Binder design against an OmpR/PhoB-type domain-containing protein

Target, from a Rickettsiales bacterium: MSKLYTISIIANKSINFIDLQNIVSNKLKKKINLFQSIEQVKIKEKHLNIFIVDLSNNIVEKELKNLSKSFIEKSFFFVLCEKKKKLSIEKNFVFIEVPFKIDYLLSRIEVCIKNFTSFSLPKIGNYLYSHVESSLTIRTKKVFIDLTDMENNFLNFLLKQNKPVEKKVILKEVWGHQKVLETHTLESLVYRLRNKMEKDPKNPSILISVGNKYCISS

Starting minibinder: MTPEEKERIERLEKELFDLASAAVMKAFELEEARAAGDGELAAELERIIEDLAERAREVWRKLQQ

A model of the two together, with the target as the first chain:
């Protein structure tokens, strides 16, 4: 199950940080808030709370040093500063030396989000499976397989099963009461899925037939 | 929700966050190792990240009750 995230910029309201806010928002397709103080932010529970912090502001530096342990434990910080500083904490802080290229900052944020949100996704073969995104991916590689709605529903159903499932049970549970199915509807879907996800579709190792049943190999 | 269930959930959620945060930091190292062409280090970091992910899946199962 994917985790949700938030992004907030903590900096003085300036053209540079308004521009950064817009660039990050457009890249991630997400509303990004700009605050001048960490005190203005409320941690969103069950989310990864990402902060981009301009440490050139002495007030913000004091706030960062005085954050509660509870706040820090729910947050991940990208700290913009002219010289790397030693905070007496922690694995959740990434220092980015100013001046920096915006593409570098964006790349680091995207790595953070991708790894955090896909981190514990279930595996199907060597793929990470996202029901929400209808996709199969490989961790840290540029492999992306897009699934149709029916392929996604089929894989999600099989993944929840502990045993091979009969074809007629699959038809009922995934297609429901759609009685205008072609005689080979399930087999056609399996054929297309194997072509998408198997190394050798003729000798499947992930989406396996067991008699009149299908399963996902563990 | 009982106080004991709340404490258990908070402990598990903290553990899950810590595992995910560790994996993010290793992913930064992995990106650098790949850029440097250090395939042996990259492979080791990939194993570490996957181990953290397997541990996180176990924690996630405990949260589902």

All structures and binding outcomes here are computed predictions, not measurements.

1. Problem: The starting binder is the first reference. Its helix 1 receives K14→Y, V24→N and R34→Q. K14 forms a salt bridge with target E73, V24 rests against target F76 and C112, and R34 has no lasting contact. Is this candidate predicted to improve on the reference? Solution: No, it is a large step backward, and the reference stays. No reliable bound arrangement emerges. Losing a charge pair and putting a polar amide in a hydrophobic patch could both contribute.

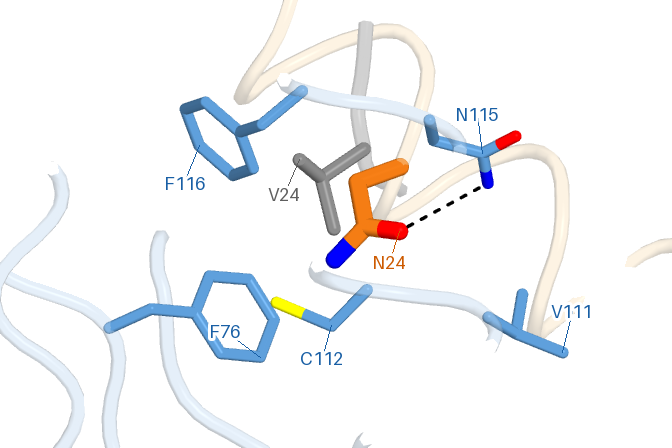
V24→N beside target F76, C112 and F116, with the old side chain gray, the new one orange and target residues blue. Only one of the repeated predictions is pictured each time, with dashes for its possible hydrogen bonds; some don't hold up in repeat predictions, and the text doesn't count them.

2. Problem: Binder F17, in helix 1, nestles among target L48, E73, K74, S75 and F116. True or false: F17→L strengthens predicted binding. Solution: False; it gets weaker, and F17 stays. Leucine reaches only F116, suggesting that it is too small to fill the ring's space.

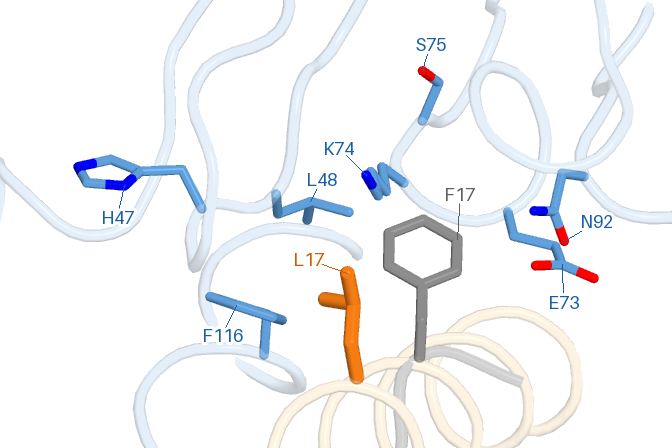
F17→L among target L48, E73, K74, S75 and F116.

3. Problem: Binder E31, in helix 1, only grazes target S107 and V111. Going by the prediction, is E31→K a replacement to regret ordering? Solution: No, it improves modelled binding and becomes the reference. Lysine hydrogen-bonds to target S107, which probably helps secure this end of the helix.

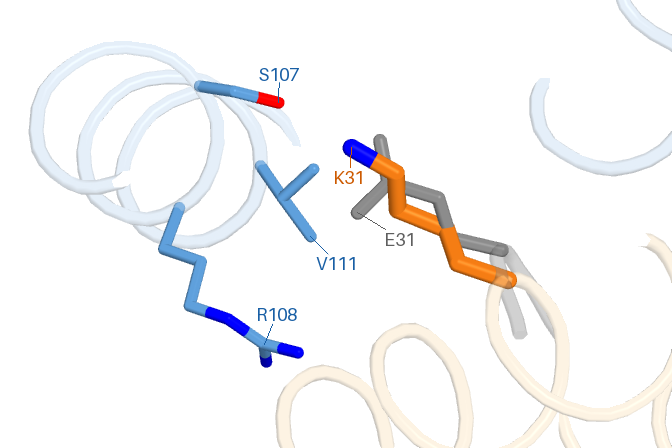
E31→K beside target S107, R108 and V111.

4. Problem: Binder A23, in helix 1, brushes target N115. Does A23→G bring a predicted gain, a loss or no change? Solution: A loss, so the reference stands. Glycine skims target F119, and the binder repositions, losing the hydrogen bond from its R34 to the backbone of target T140. Glycine's flexibility may loosen the helix in this sequence.

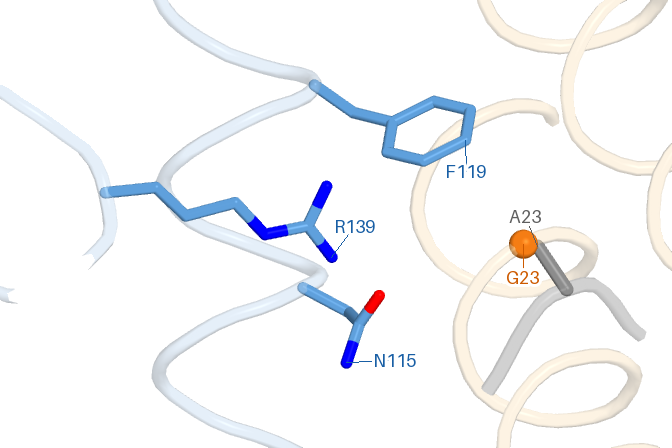
A23→G near target N115, F119 and R139.

5. Problem: Binder helix 1 receives D18→E, A20→S and L30→V. D18 pairs with target K91, A20 lies against target F116 and F119, and L30 grazes target T140. Is this candidate a predicted improvement? Solution: No, it is a step backward and is dropped. S20 keeps both aromatic neighbors, but E18 and V30 make no lasting contact. The lost salt bridge or a hydroxyl beside hydrophobic rings may be responsible, though neither is tested alone here.

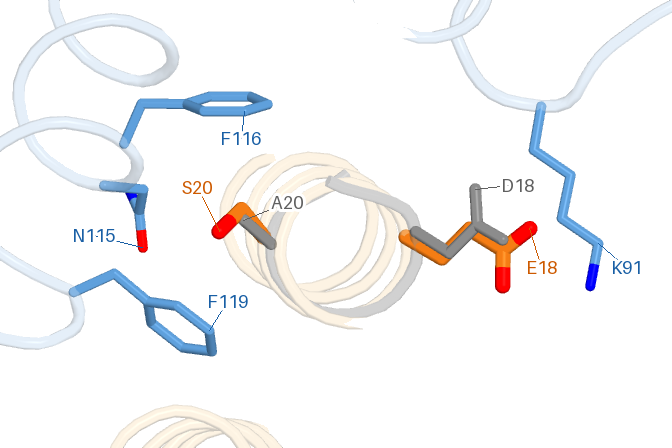
A20→S and D18→E with target K91, F116 and F119.

6. Problem: In the reference, binder F17 touches target L48, E73, K74, S75, N92 and F116. True or false: F17→K strengthens predicted binding. Solution: False; it gets far weaker, and F17 stays. The binder finds no dependable placement. Like leucine, lysine lacks the broad ring, and it probably adds the cost of burying a charge.

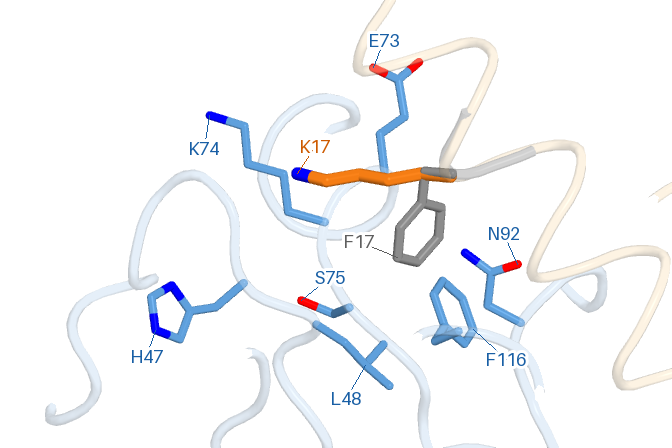
F17→K near target L48, E73 and F116, with the variant overlaid on the reference pose.

7. Problem: The candidate combines R34→H in helix 1 with I49→F and E54→I in helix 2. Binder R34 hydrogen-bonds to the backbone of target T140, I49 lies against target R139 and T140, and E54 pairs with target K123. Would the prediction make this a regrettable order? Solution: Probably; modelled binding is far worse, and the reference stays. The binder sits differently, with H34 and I54 disengaged and F49 just brushing target N115. Losing these holds on the target's loops together plausibly explains the drop.

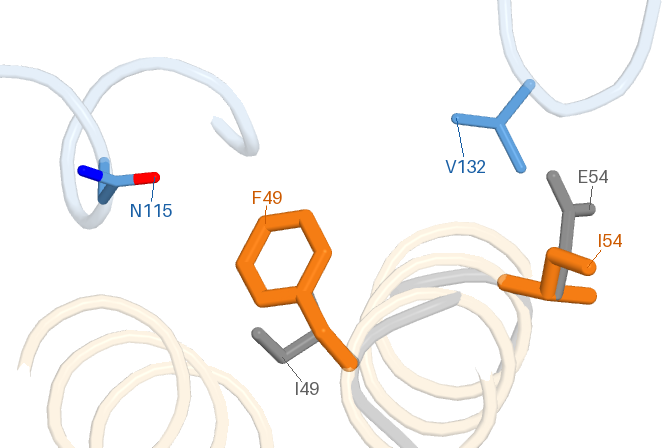
I49→F and E54→I with target N115 and V132, the earlier binder overlaid on the new pose.

8. Problem: Binder helix 2 receives E50→K, E54→D and A56→G. E50 hydrogen-bonds to target T140, E54 pairs with target K123, and A56 skims target F119. Is the prediction a gain, a loss or no change? Solution: A loss, and nothing carries forward. G56 still skims F119, but K50 and D54 disengage. Lysine may be unwelcome near the positive K123 and R139, while aspartate may be too short for the salt bridge.

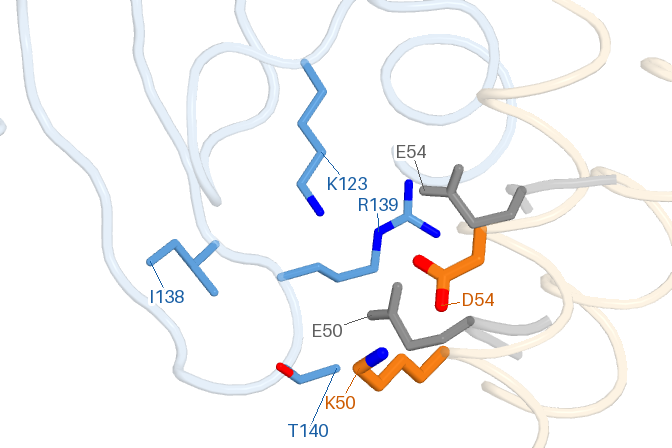
E50→K and E54→D near target K123, R139 and T140.

9. Problem: Binder D18, in helix 1, forms a salt bridge with target K91. Is D18→R predicted to improve on the reference? Solution: No, it is a step backward, so D18 stays. Arginine cannot pair with lysine and finds no other stable partner. Glutamate also lost this bridge in candidate 5, so length may matter as well as charge.

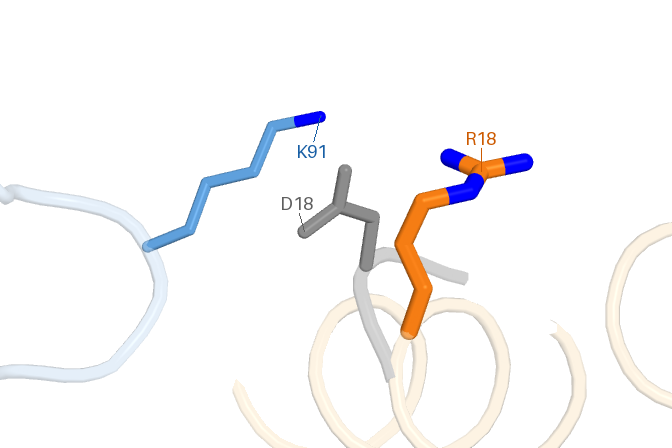
D18→R beside target K91.

10. Problem: The candidate carries A20→L and V24→S in helix 1 and W60→K in helix 2. Binder A20 touches target F116 and F119, V24 touches target F76, C112, N115 and F116, and W60 touches target F119 and S120. True or false: these replacements strengthen predicted binding. Solution: False; it gets far weaker, and all are discarded. L20 keeps its neighbors and adds a backbone hydrogen bond to N115, but S24 retains only N115 and K60 only F119. Binder F28 also leaves target F76 and V94. Disrupted hydrophobic packing is the likely cause, though no single replacement can be blamed.

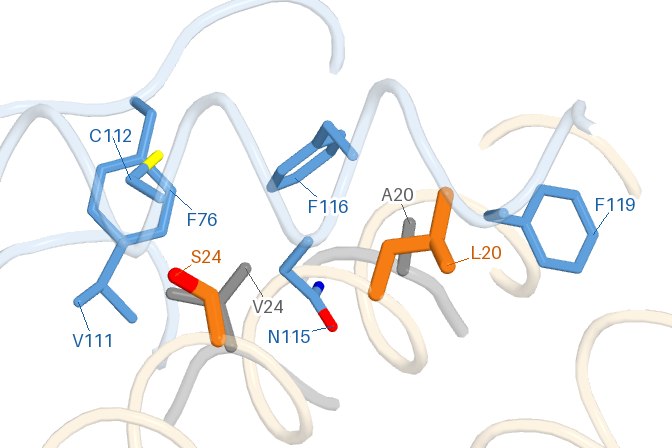
V24→S and A20→L among target F76, C112, N115, F116 and F119.

11. Problem: Binder A53, in helix 2, lies against target R139. Judged by prediction, is A53→M an order to regret? Solution: No, modelled binding improves, and this becomes the reference. Methionine reaches target N115 and F119. Its long, flexible, nonpolar side chain probably fills space that alanine leaves empty.

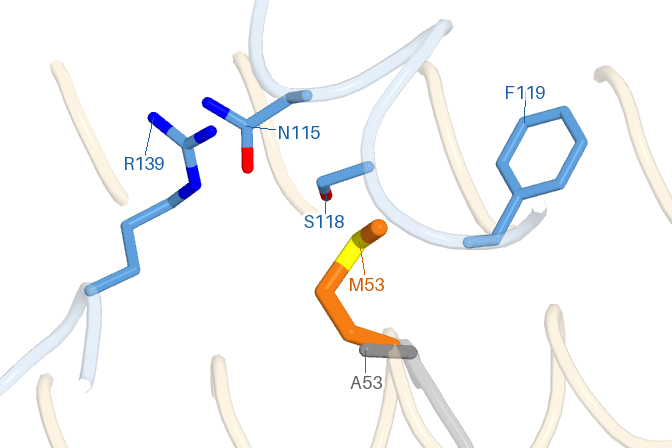
A53→M among target N115, S118, F119 and R139.

12. Problem: The binder receives S21→A and A23→G in helix 1 and R57→N in helix 2. S21 touches target F116, and A23 brushes target N115. R57 lies along target K123 and hydrogen-bonds to the backbone of target F119 and L121. Is a gain, a loss or no change predicted? Solution: A gain, and all three enter the reference. A21 and G23 make only glancing contacts. N57 hydrogen-bonds to the K123 backbone, and binder M53 now reaches target S118 and L128. Removing a positive charge beside K123 may help. Since A23→G alone was unfavorable earlier, it is either outweighed or better tolerated here.

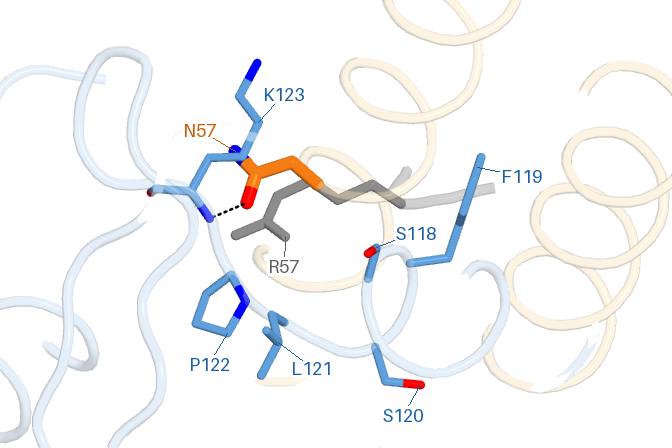
R57→N beside target F119, L121, P122 and K123.

13. Problem: Binder K31, in helix 1, hydrogen-bonds to target S107. Is K31→Q a predicted improvement? Solution: No, it is on par, and the reference keeps lysine. Glutamine makes the same hydrogen bond, suggesting that this bond matters more than a positive charge.

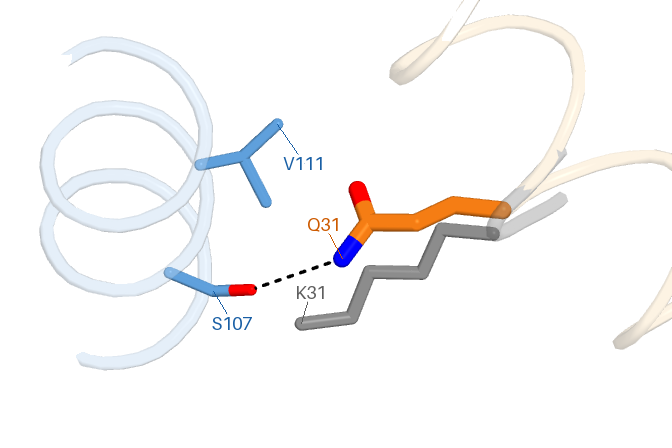
K31→Q beside target S107 and V111.

14. Problem: Binder helix 1 receives M25→L, K31→Q and E32→D. M25 touches target F76, K91, N92 and V94, K31 hydrogen-bonds to target S107, and E32 pairs with target R108. True or false: this candidate strengthens predicted binding. Solution: True, and it becomes the reference. L25 touches only F76, while D32 keeps the salt bridge. Q31 bonds to both S107 and R108, and the backbone of binder F28 also bonds to R108. This richer network may explain the gain. K31→Q alone made no difference, so the benefit seems to need at least one of the other replacements.

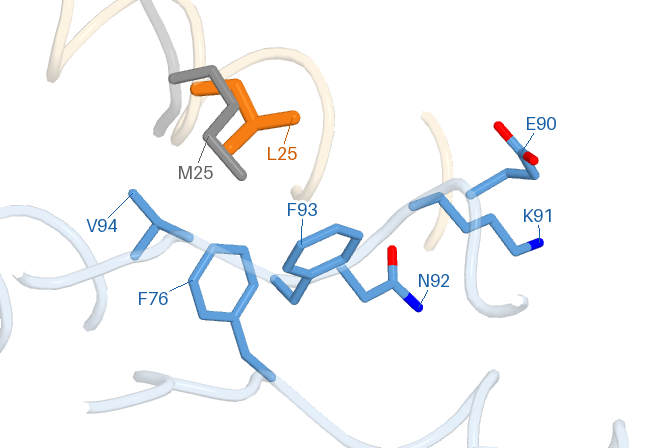
M25→L near target F76, K91, N92 and V94.

15. Problem: The candidate has L25→Y in helix 1 and E54→W and W60→F in helix 2. Binder L25 touches target F76, E54 pairs with target K123, and W60 rests on target P122 and L159. Does the prediction point to regret over ordering it? Solution: Probably; modelled binding is far worse, and the reference stays. Y25 touches target K91 and V94 and hydrogen-bonds to the backbone of target E90, K91 and F93. However, W54 only grazes K123, F60 loses L159, and binder E46 and E50 lose their salt bridges to target R139. The losses along helix 2 may outweigh tyrosine's new bonds.

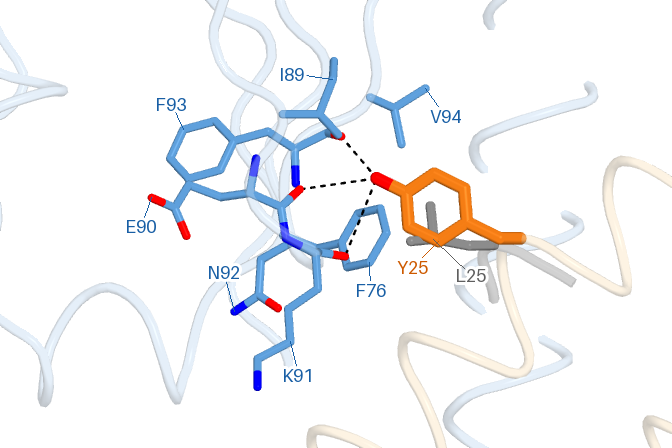
L25→Y near target F76, E90, K91, F93 and V94.

16. Problem: Binder helix 1 receives E13→R, K14→M and L25→Y. E13 pairs with target K46, K14 pairs with target E73, and L25 touches target F76. Is the predicted result a gain, a loss or no change? Solution: A loss, so the reference stands. Y25 touches target F76, K91 and V94 and bonds to the backbone of target K91 and F93. R13 disengages, M14 lies against target K69 and E73 without a salt bridge, and binder F17 loses target L48 and S75. The missing charge pairs are a plausible cause, although tyrosine's own effect is never isolated.

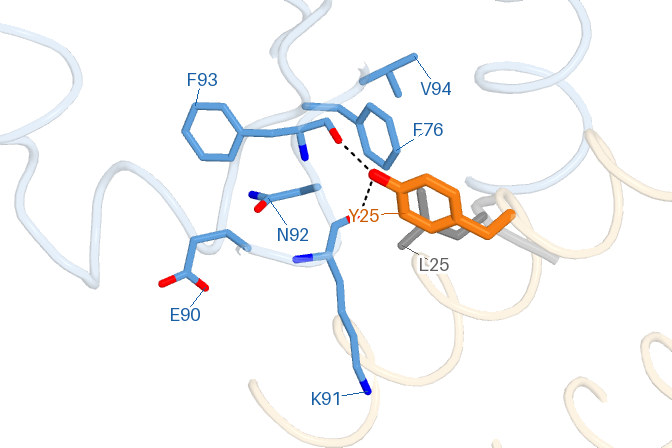
L25→Y beside target F76, K91, F93 and V94.

Candidate 14 is the best overall, with a confidently modelled interface and predicted binding far better than the start. It carries S21→A, A23→G, M25→L, E31→Q, E32→D, A53→M and R57→N.

Final sequence: MTPEEKERIERLEKELFDLAAAGVLKAFELQDARAAGDGELAAELERIIEDLMERANEVWRKLQQ

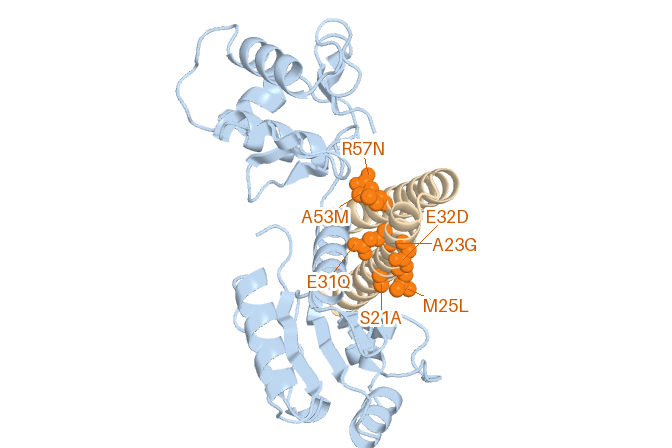
The final complex, with the target pale blue, the binder pale orange and side chains that differ from the start shown as orange spheres.

The predictions favor a hydrophobic core on binder helix 1: an aromatic ring at 17 between target L48 and F116, a small residue at 20 against target F116 and F119, and nonpolar V24, L25 and F28 around target F76. On helix 2, they favor a long nonpolar side chain at 53 by target F119, with W60 retained against target P122 and L159.

Around this core, the favored binder has lysine or glutamine at 31 to bond with target S107, and asparagine at 57 by the target K123 backbone. Its acidic residues meet the target's positive ones: E13 with K46, D18 with K91, D32 with R108, and E46, E50 and E54 with R139 or K123. Binder K14 meets target E73.

The predictions argue most directly against leucine or lysine at binder position 17 and arginine at 18. Polar residues at 24, positive charges at 13 or 50, and replacing K14, E54 or W60 also look unfavorable, though that evidence comes only from combined replacements.